Scientist: The target is a CsbD family protein from Sphingobacterium: MESQDFNFKGKWDVVKERIREEFPDIPEEDFNYQEGKEEDVYGRFQQRFGKSRQEIQDWFNRLDKR

The starting antibody Fv, with its heavy chain (HC) and light chain (LC) each numbered sequentially, is: VH: QVQLVQSGAEVKKPGSSVKVSCKASGGTSRSPNVSWVRQAPGQGLEWMGWILSILDETNYAQKFQGRVIITADESSNTAYMELNSLKSEDTAVYYCAKFRLTVLDDGTLHPLPSFAIWGQGTMVTVSS VL: DIVLTQTPLSLPVSLGDQASISCRSSQSLVASDGDNYLHWYLQKPGQSPKLLIYKASNRASGVPDRFSGSGSGTDFTLKISRVEAEDLGVYFCSQTLNINTRTFGAGTKLELK

Folding the sequences together gives this model.
Amino acid sequence: MESQDFNFKGKWDVVKERIREEFPDIPEEDFNYQEGKEEDVYGRFQQRFGKSRQEIQDWFNRLDKR
Amino acid sequence: QVQLVQSGAEVKKPGSSVKVSCKASGGTSRSPNVSWVRQAPGQGLEWMGWILSILDETNYAQKFQGRVIITADESSNTAYMELNSLKSEDTAVYYCAKFRLTVLDDGTLHPLPSFAIWGQGTMVTVSS
Amino acid sequence: DIVLTQTPLSLPVSLGDQASISCRSSQSLVASDGDNYLHWYLQKPGQSPKLLIYKASNRASGVPDRFSGSGSGTDFTLKISRVEAEDLGVYFCSQTLNINTRTFGAGTKLELK
């Protein structure tokens, strides 16, 4: 089974710009990331999109790979 | 400076299918988010459906449900629209148009047409 | 479904005239953000539609200020203060309030008298 963890430290900048490009009115603070606070990012995206944490993590991994 | 380039004109017989491609170039995203719209000769615009590759979602206008299939190939940044069981009434120019999304406070999604970039159109003629 | 009714269907003008095109919606186009999701396009012969006005009153990039949009709820108007030759063509209103449907008005042909 491939890892389901999303590599924020290495990949967040690319993934967030893909999202920002297609959703230009998501508030900038929703994209804020600090090392060790990945759950804050997940929480904001879960709330905004009405998705589970696992669904958001899978989405970020898909955007990174595709 | 995104451009949408569609496949060439097609002539089809009734009962057959057509698959029109829409390739995006000039952007960094590999998630084609496009709507498909057609225009019969001398007629208005008719929405067919959309694909939101960024979210892995598709949706079809009720009129075309069961006959239209919209897909994307992210490796080539290309969206496709396939229309099955063609009739003479399907003779039209088929357009793809790129859009972005607003996510409102109630969680609803709305297209942002201020980024409405259109392909050049693909004439599909259905005749016996 | 949301029905958009445009009037007139044909609008003959002389260059330099003012022009006014109406779009009436069967339902309010106001979303929860307070904005009206009604847009205007111009389609010239042999070309794809081009966006002119989005969300009732906002000019798209590169659109001259002689074009203006107004209205709210169900009644919307596109105005051209001084018609130029490049403005001739068919004008469509379109709604995006419902992402699962996108509807268009029937079009208004702006043409020389």
């Amino acid at each position: 089974m491939e890892s389901q963890d999303f590599n924020f430290k290495g990949k967040w900048d690319v993934v967030k710009e893909r999202i920002r490009e297609e959703f230009p009115d998501i508030p900038e603070e929703d994209f804020n990331y600090q090392e060790g606070k990945e759950e804050d990012v997940y929480g904001r995206f879960q709330q905004r999109f009405g998705k589970s944490r696992q669904e958001i993590q899978d989405w970020f991994n898909r955007l990174d790979k595709r | 400076q995104v451009q949408l380039v569609q496949s060439g004109a097609e002539v089809k017989k009734p009962g057959s299918s057509v698959k029109v491609s829409c390739k995006a170039s000039g952007g960094t995203s590999r998630s084609p988010n496009v709507s498909w719209v057609r225009q019969a000769p001398g007629q208005g615009l008719e929405w067919m459906g959309w694909i939101l590759s960024i979210l892995d979602e598709t949706n079809y206008a009720q009129k075309f449900q069961g006959r239209v299939i919209i897909t994307a190939d992210e490796s080539s940044n290309t969206a496709y629209m396939e229309l099955n069981s063609l009739k003479s009434e399907d003779t039209a120019v088929y357009y793809c148009a790129k859009f972005r999304l607003t996510v409102l406070d109630d969680g609803t999604l709305h297209p942002l047409p201020s980024f409405a970039i259109w392909g050049q159109g693909t004439m599909v003629t259905v005749s016996s | 479904d949301i029905v958009l009714t445009q009037t007139p269907l044909s609008l003959p003008v002389s260059l330099g005239d003012q022009a006014s095109i109406s779009c009436r919606s069967s339902q309010s186009l106001v979303a929860s953000d307070g904005d009206n999701y009604l847009h205007w396009y111009l389609q010239k012969p042999g070309q794809s539609p081009k966006l002119l006005i989005y969300k009732a009153s906002n000019r798209a990039s590169g659109v001259p200020d002689r074009f203006s949009g107004s209205g709210s709820g169900t009644d919307f108007t596109l105005k051209i203060s001084r018609v130029e030759a490049e403005d001739l063509g068919v004008y469509f209103c379109s709604q995006t309030l419902n992402i699962n449907t996108r509807t268009f008005g029937a079009g208004t042909k702006l043409e020389l008298k």

All structures here are modelled, and their binding effects are predicted rather than measured.

Imagine a version that differs only by HC S53W and V103G. How would its affinity compare?

Colleague: Its predicted affinity is far lower. HC V103 in CDR-H3 originally rests against target F23, R48 and F49, while HC S53 in CDR-H2 only grazes target R66. The variant cannot be placed reliably, so lost hydrophobic contact and crowding by tryptophan are only possible explanations. The starting Fv remains the working design.

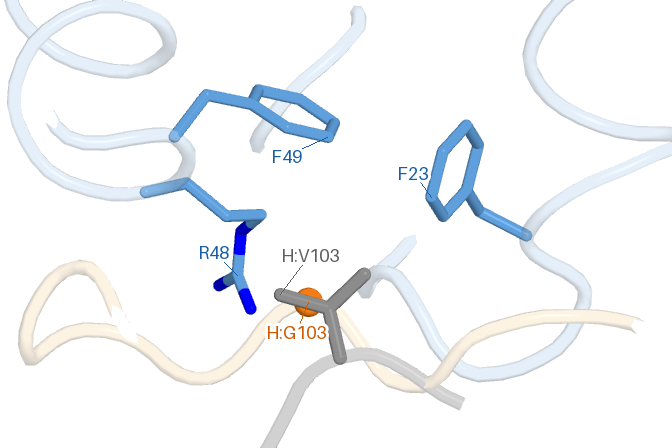
HC V103G, with the old side chain gray, the new residue orange, and target F23, R48 and F49 blue. Here and below, any dashes link polar atoms that lie close in one sampled model; the discussion ignores those that don't recur across predictions.

Scientist: Would a variant with HC S29Q, L55G and V103F beat the working design?

Colleague: Probably not; it is predicted to fall short. HC Q29 in CDR-H1 leans on target E22, and HC F103 trades target F23 for I26. Glycine removes the CDR-H2 leucine that covers target F23 and W59. The binder shifts, and HC I54 loses its backbone hydrogen bond to target W59, suggesting a disturbed fit.

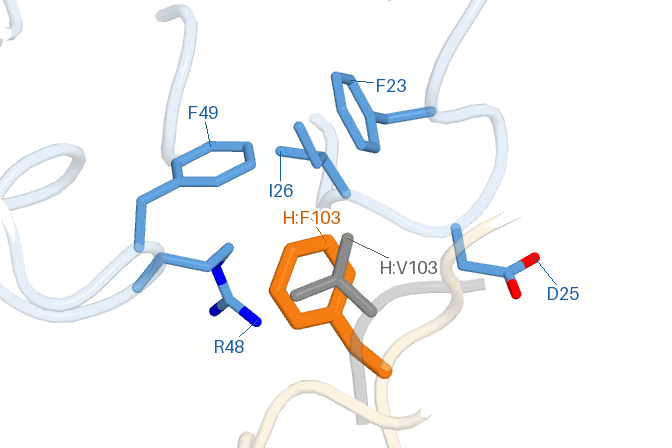
HC V103F beside target F23, D25, I26, R48 and F49.

Scientist: Tighter or looser binding after HC R30N, L101M and L104G?

Colleague: Looser, by prediction. HC M101 keeps leucine's backbone hydrogen bond with target E22 and its contact with F23, and HC positions 30 and 104 contribute little contact before or after. However, HC T102 loses its hydrogen bond to target D25, perhaps because the nearby glycine loosens CDR-H3.

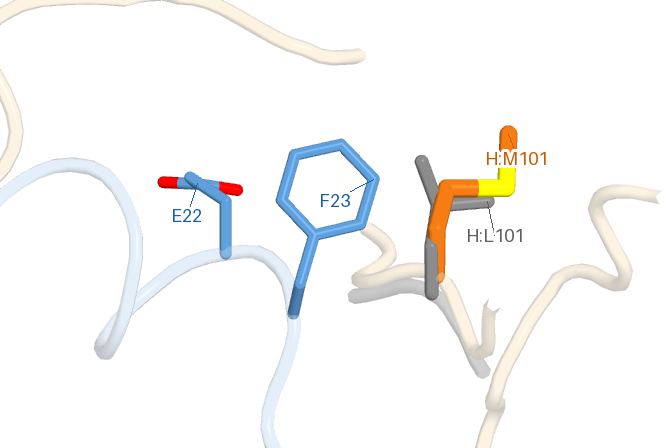
HC L101M beside target E22 and F23.

Scientist: How is binding affected by HC I54W and L101A?

Colleague: Negatively, in the model. HC I54 fits against target E22, F23 and L63. Tryptophan gives up F23, and its backbone bonds to target R62 instead of W59. HC A101 keeps leucine's contacts, but HC S31 loses its hydrogen bond to target R18 and HC D56 its salt bridge to target R66. The large ring may displace its neighbours.

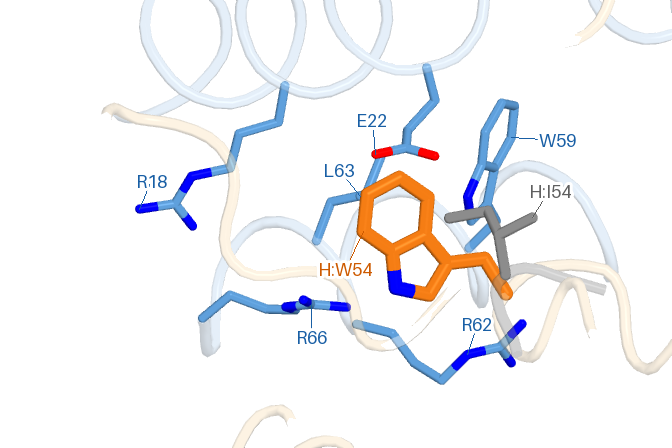
HC I54W near target E22, W59, R62, L63 and R66, with the old binder laid onto the new pose.

Scientist: Is binding enhanced by HC S53D, I54W and D56W?

Colleague: No, it is predicted to be greatly diminished. Replacing HC D56 removes salt bridges to target R62 and R66, and neither HC W56 nor HC D53 makes much contact. HC W54 occupies target F23 and W59 while HC L55 loses both, so CDR-H2 seems to accommodate this combination poorly.

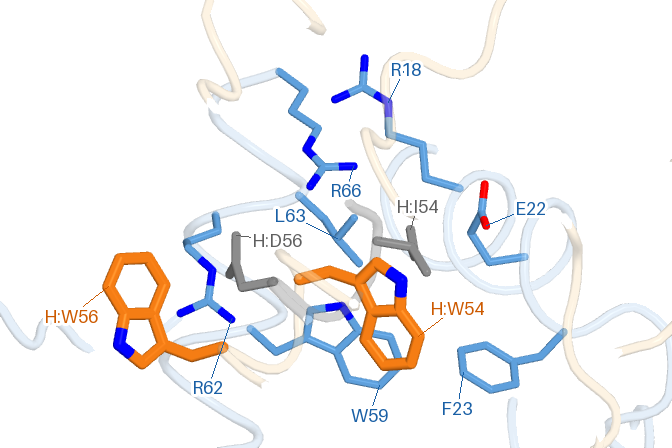
HC I54W and D56W near target F23, W59, R62, L63 and R66.

Scientist: Could HC L55F and L101V boost binding?

Colleague: No, they are expected to reduce it sharply. Both original leucines touch target F23, from CDR-H2 and CDR-H3 respectively. A rigid ring or a branch close to the backbone might spoil that fit, but no dependable pose emerges to show how.

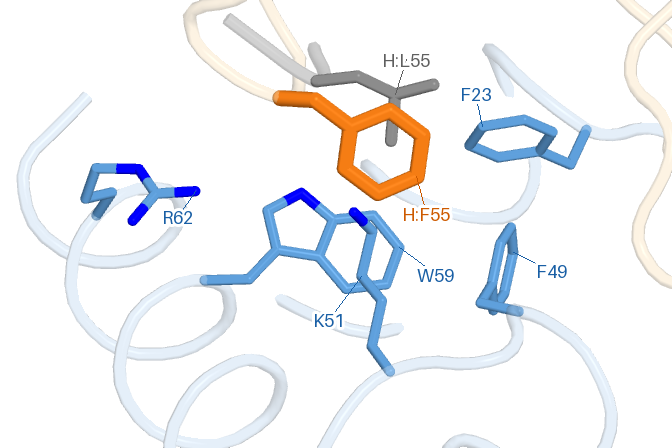
HC L55F with target F23, F49, K51, W59 and R62.

Scientist: Suppose only HC S29V and R100P are introduced. How does affinity compare?

Colleague: It is computed to be far lower. HC R100 in CDR-H3 hydrogen-bonds to the backbone of target E21 and lies along E22 and P24. Proline cannot donate that bond and restricts the loop's shape, which may matter, although the variant's placement is uncertain.

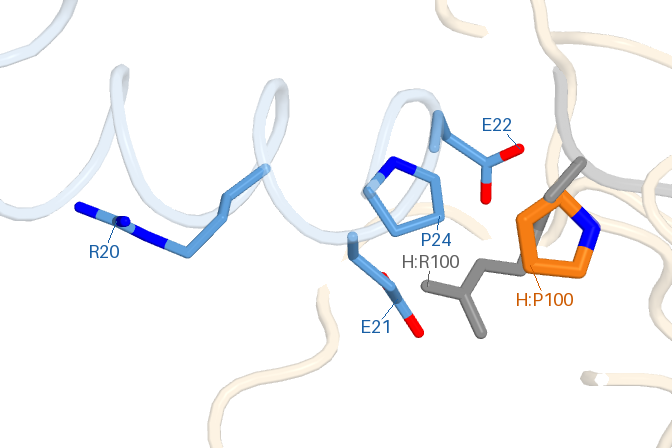
HC R100P with target R20, E21, E22 and P24.

Scientist: Would HC S53R with LC V30L outperform the working design?

Colleague: Probably not; modelled binding is weaker. HC R53 gains contact and a backbone hydrogen bond with target R66, but brings two positive charges together, a plausible cost. HC S31 also loses its bond to target R18. LC position 30, in CDR-L1, has no lasting contact either way.

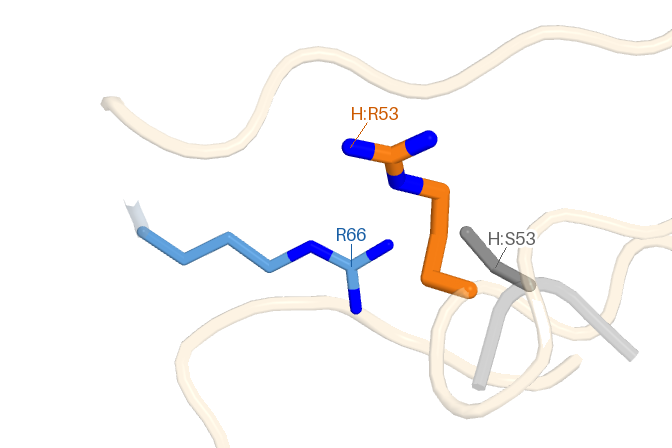
HC S53R beside target R66.

Scientist: Tighter or looser with HC I54Y and L101W?

Colleague: Looser, the prediction says. Like tryptophan earlier, HC Y54 moves its backbone bond from target W59 to R62, and the link between HC S31 and target R18 disappears. It also leaves target E22 and F23, while HC W101 keeps both. This suggests that large aromatics fit HC position 54 poorly.

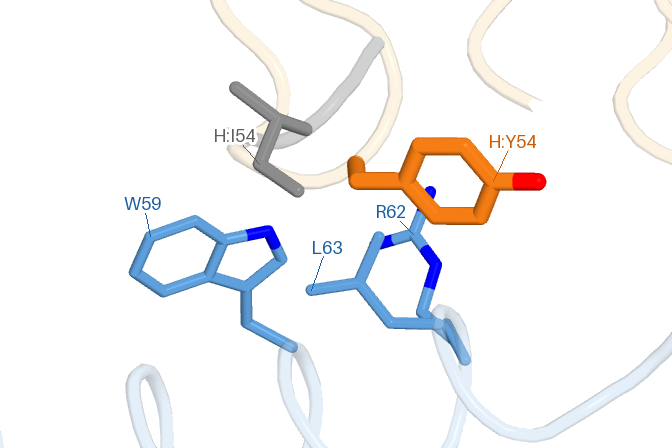
HC I54Y near target W59, R62 and L63, with the old binder laid onto the new pose.

Scientist: What do HC S31Q and R100N do to binding?

Colleague: They weaken it greatly in the model. HC Q31 in CDR-H1 loses serine's hydrogen bond to target R18. HC N100 retains target P24 but no longer reaches E21 or E22. A long, positive arginine probably suits that acidic patch better, though either substitution could contribute.

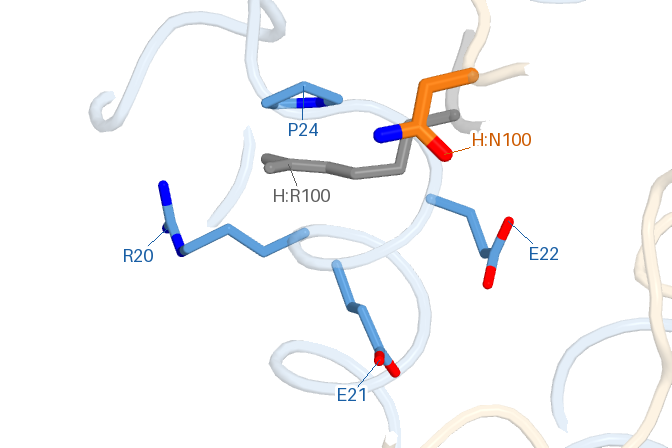
HC R100N with target R20, E21, E22 and P24.

Scientist: Is binding enhanced by HC D105P and F115G?

Colleague: Yes, it is predicted to be, and this becomes the working design. Neither CDR-H3 position holds a stable contact with the target before or after, so the contacts do not explain the gain. A change in the loop's preferred shape is one possibility.

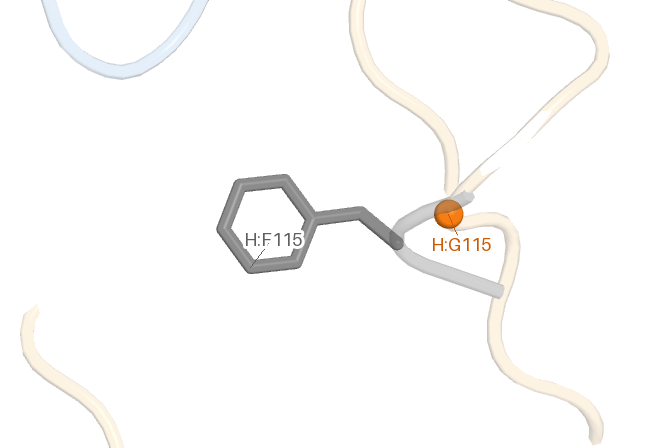
HC F115G, with no target residue close enough to be drawn.

Scientist: Could HC T28N and G107S strengthen binding?

Colleague: Yes, predicted binding improves, and both carry forward. HC N28 in CDR-H1 gives up threonine's hydrogen bond to target E21. But where glycine only brushes target R48, HC S107 in CDR-H3 hydrogen-bonds to the backbones of target R48 and G50 and rests on F49. That foothold plausibly outweighs the loss.

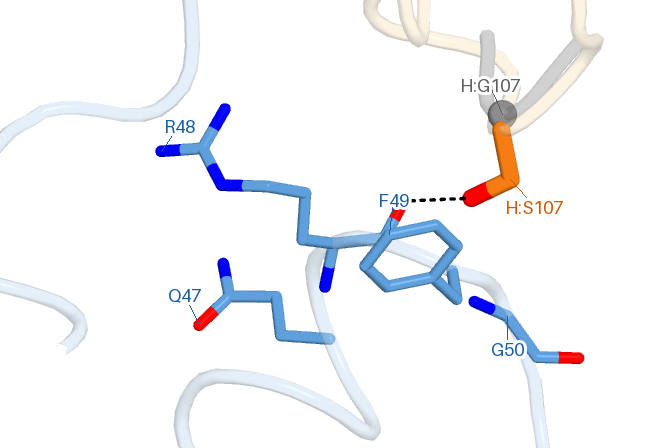
HC G107S beside target Q47, R48, F49 and G50.

Scientist: Imagine adding HC S31T, D56F and P113E. How would affinity compare?

Colleague: Predicted affinity is higher, so all three join the working design. HC F56 exchanges aspartate's salt bridges for packing against target W59, R62, L63 and R66. An aromatic ring can cover both hydrophobic residues and the flat faces of arginines, which may explain the gain, though this trial does not isolate it. HC T31 keeps serine's contacts, HC E113 in CDR-H3 stays off the target, and HC L109 loses contact with target F49.

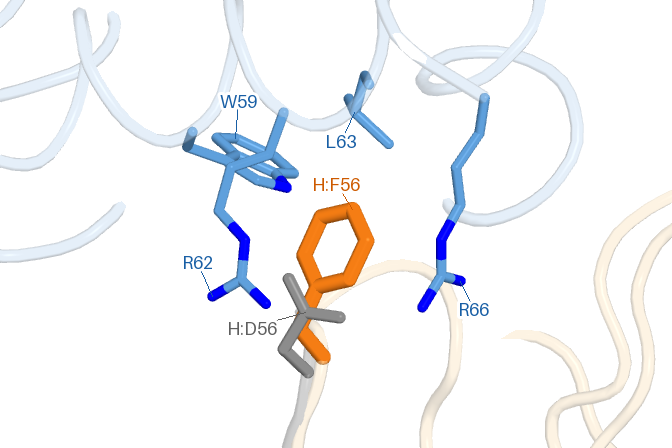
HC D56F with target W59, R62, L63 and R66.

Scientist: If built, would an HC L55V and K98Y variant beat that design?

Colleague: Probably not; they are predicted to be about even, so neither substitution is kept. HC V55 still covers target F23 and W59. HC Y98 in CDR-H3 hydrogen-bonds to target E22, which the lysine by now scarcely reaches, but HC V103 loses target F23. These changes may cancel.

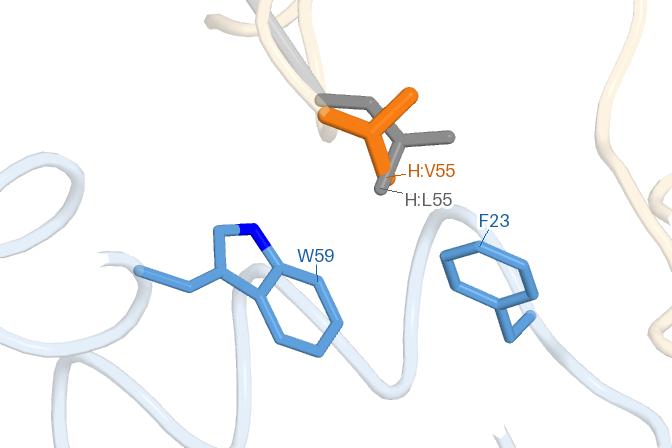
HC L55V beside target F23 and W59.

Scientist: Tighter or looser after HC S29I and V103R?

Colleague: Looser, as modelled. HC S29 hydrogen-bonds to target E21 and E22 in the working design, and isoleucine loses both bonds. HC R103 keeps target F23 and F49 but loses R48. A charged side chain may be a poor match for those aromatic rings.

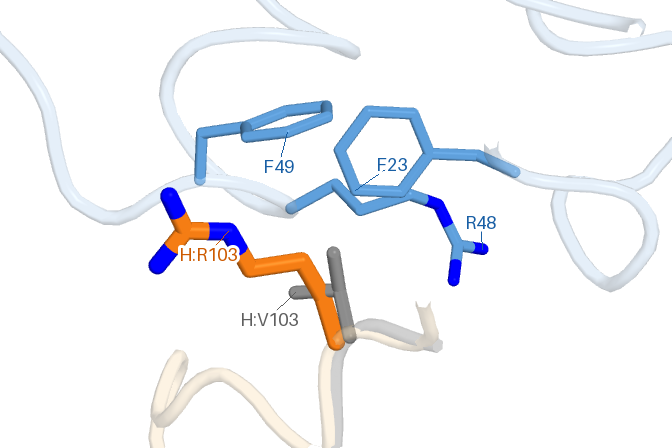
HC V103R with target F23, R48 and F49.

Scientist: How is binding affected by HC S29K and R30G?

Colleague: Hardly at all in the prediction, and the working design stands. HC K29 loses serine's hydrogen bonds, while removing HC R30 takes a positive charge away from target R18. Reduced repulsion may offset the loss, or those bonds may simply contribute little.

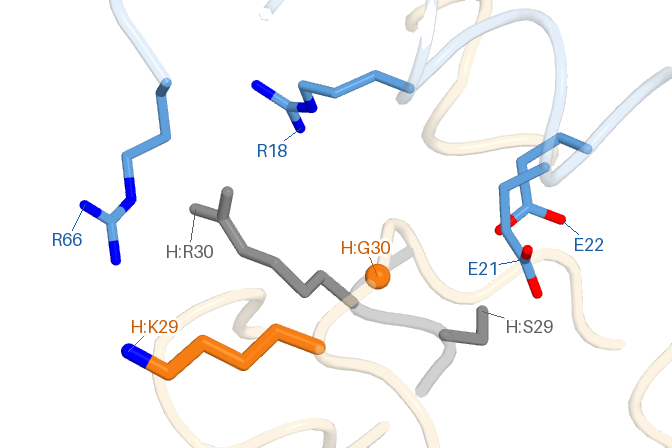
HC S29K and R30G with target R18, E21, E22 and R66.

Scientist: Do HC S107G and L109K enhance binding?

Colleague: No, computed binding is diminished. Returning to glycine removes the bonds to the backbones of target R48 and G50, along with the F49 contact. Nearby in CDR-H3, HC K109 abandons leucine's contact with target F23. Either loss could be responsible.

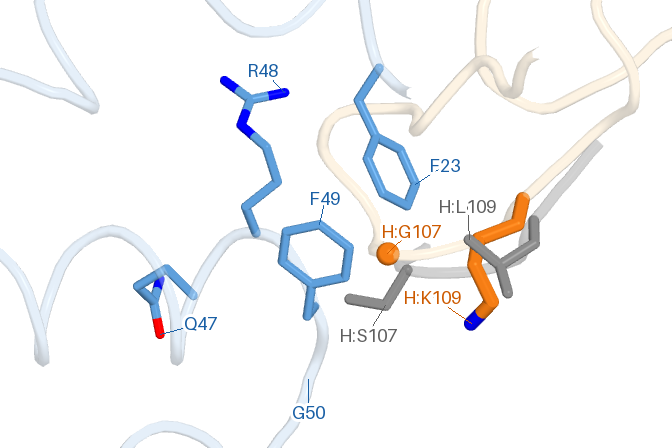
HC S107G and L109K with target F23, Q47, R48, F49 and G50.

Scientist: Could HC L55I and S107W boost binding?

Colleague: No, it is expected to stay level, so neither is adopted. HC I55 keeps target W59 but loses F23. HC W107 bonds to the backbone of target Q47 and lies against F49 and G50, which may replace what serine provides.

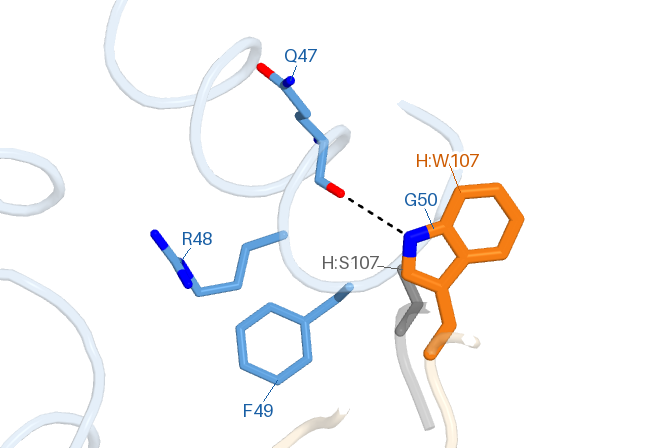
HC S107W beside target Q47, R48, F49 and G50.

Scientist: Which design is best overall?

Colleague: The one carrying HC T28N, S31T, D56F, D105P, G107S, P113E and F115G, with LC unchanged. It is predicted to bind far better than the start, and its interface is modelled with confidence: VH: QVQLVQSGAEVKKPGSSVKVSCKASGGNSRTPNVSWVRQAPGQGLEWMGWILSILFETNYAQKFQGRVIITADESSNTAYMELNSLKSEDTAVYYCAKFRLTVLPDSTLHPLESGAIWGQGTMVTVSS VL: DIVLTQTPLSLPVSLGDQASISCRSSQSLVASDGDNYLHWYLQKPGQSPKLLIYKASNRASGVPDRFSGSGSGTDFTLKISRVEAEDLGVYFCSQTLNINTRTFGAGTKLELK

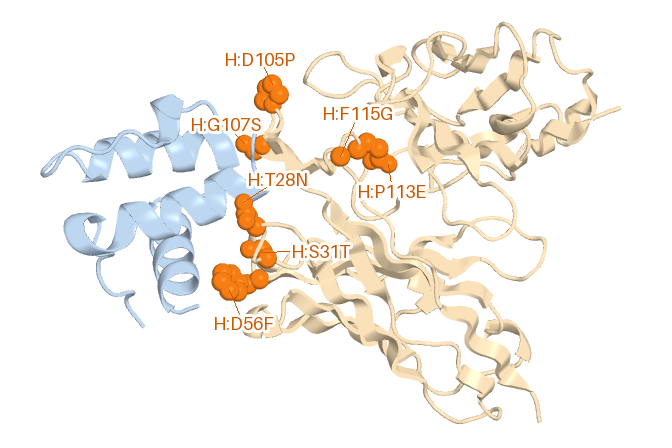
The final complex, with the target pale blue, the binder pale orange, and side chains that differ from the start as orange spheres.

Scientist: What does this target want from a binder?

Colleague: The predictions favor hydrophobic coverage of target F23, F49, W59 and L63. Medium-sized aliphatic residues supply much of it at HC I54, L55, L101, V103 and L109, with an aromatic ring at HC F56. Valine or isoleucine appears tolerable at HC position 55.

Around that patch, they favor polar anchors: HC T31 to target R18, HC N33 and the HC L101 backbone to target E22, HC T102 to target D25, and HC S107 to the target backbone at R48 and G50. Framework HC E74 pairs with target R18 and R66, and the long HC R100 lies over target E22 and P24.

Because substitutions come in groups, individual preferences remain inferences. With that caution, the predictions favor keeping HC S53 and R100, and avoiding large aromatics at HC 54, glycine or phenylalanine at HC 55 and 103, and positive charges at HC 103 and 109.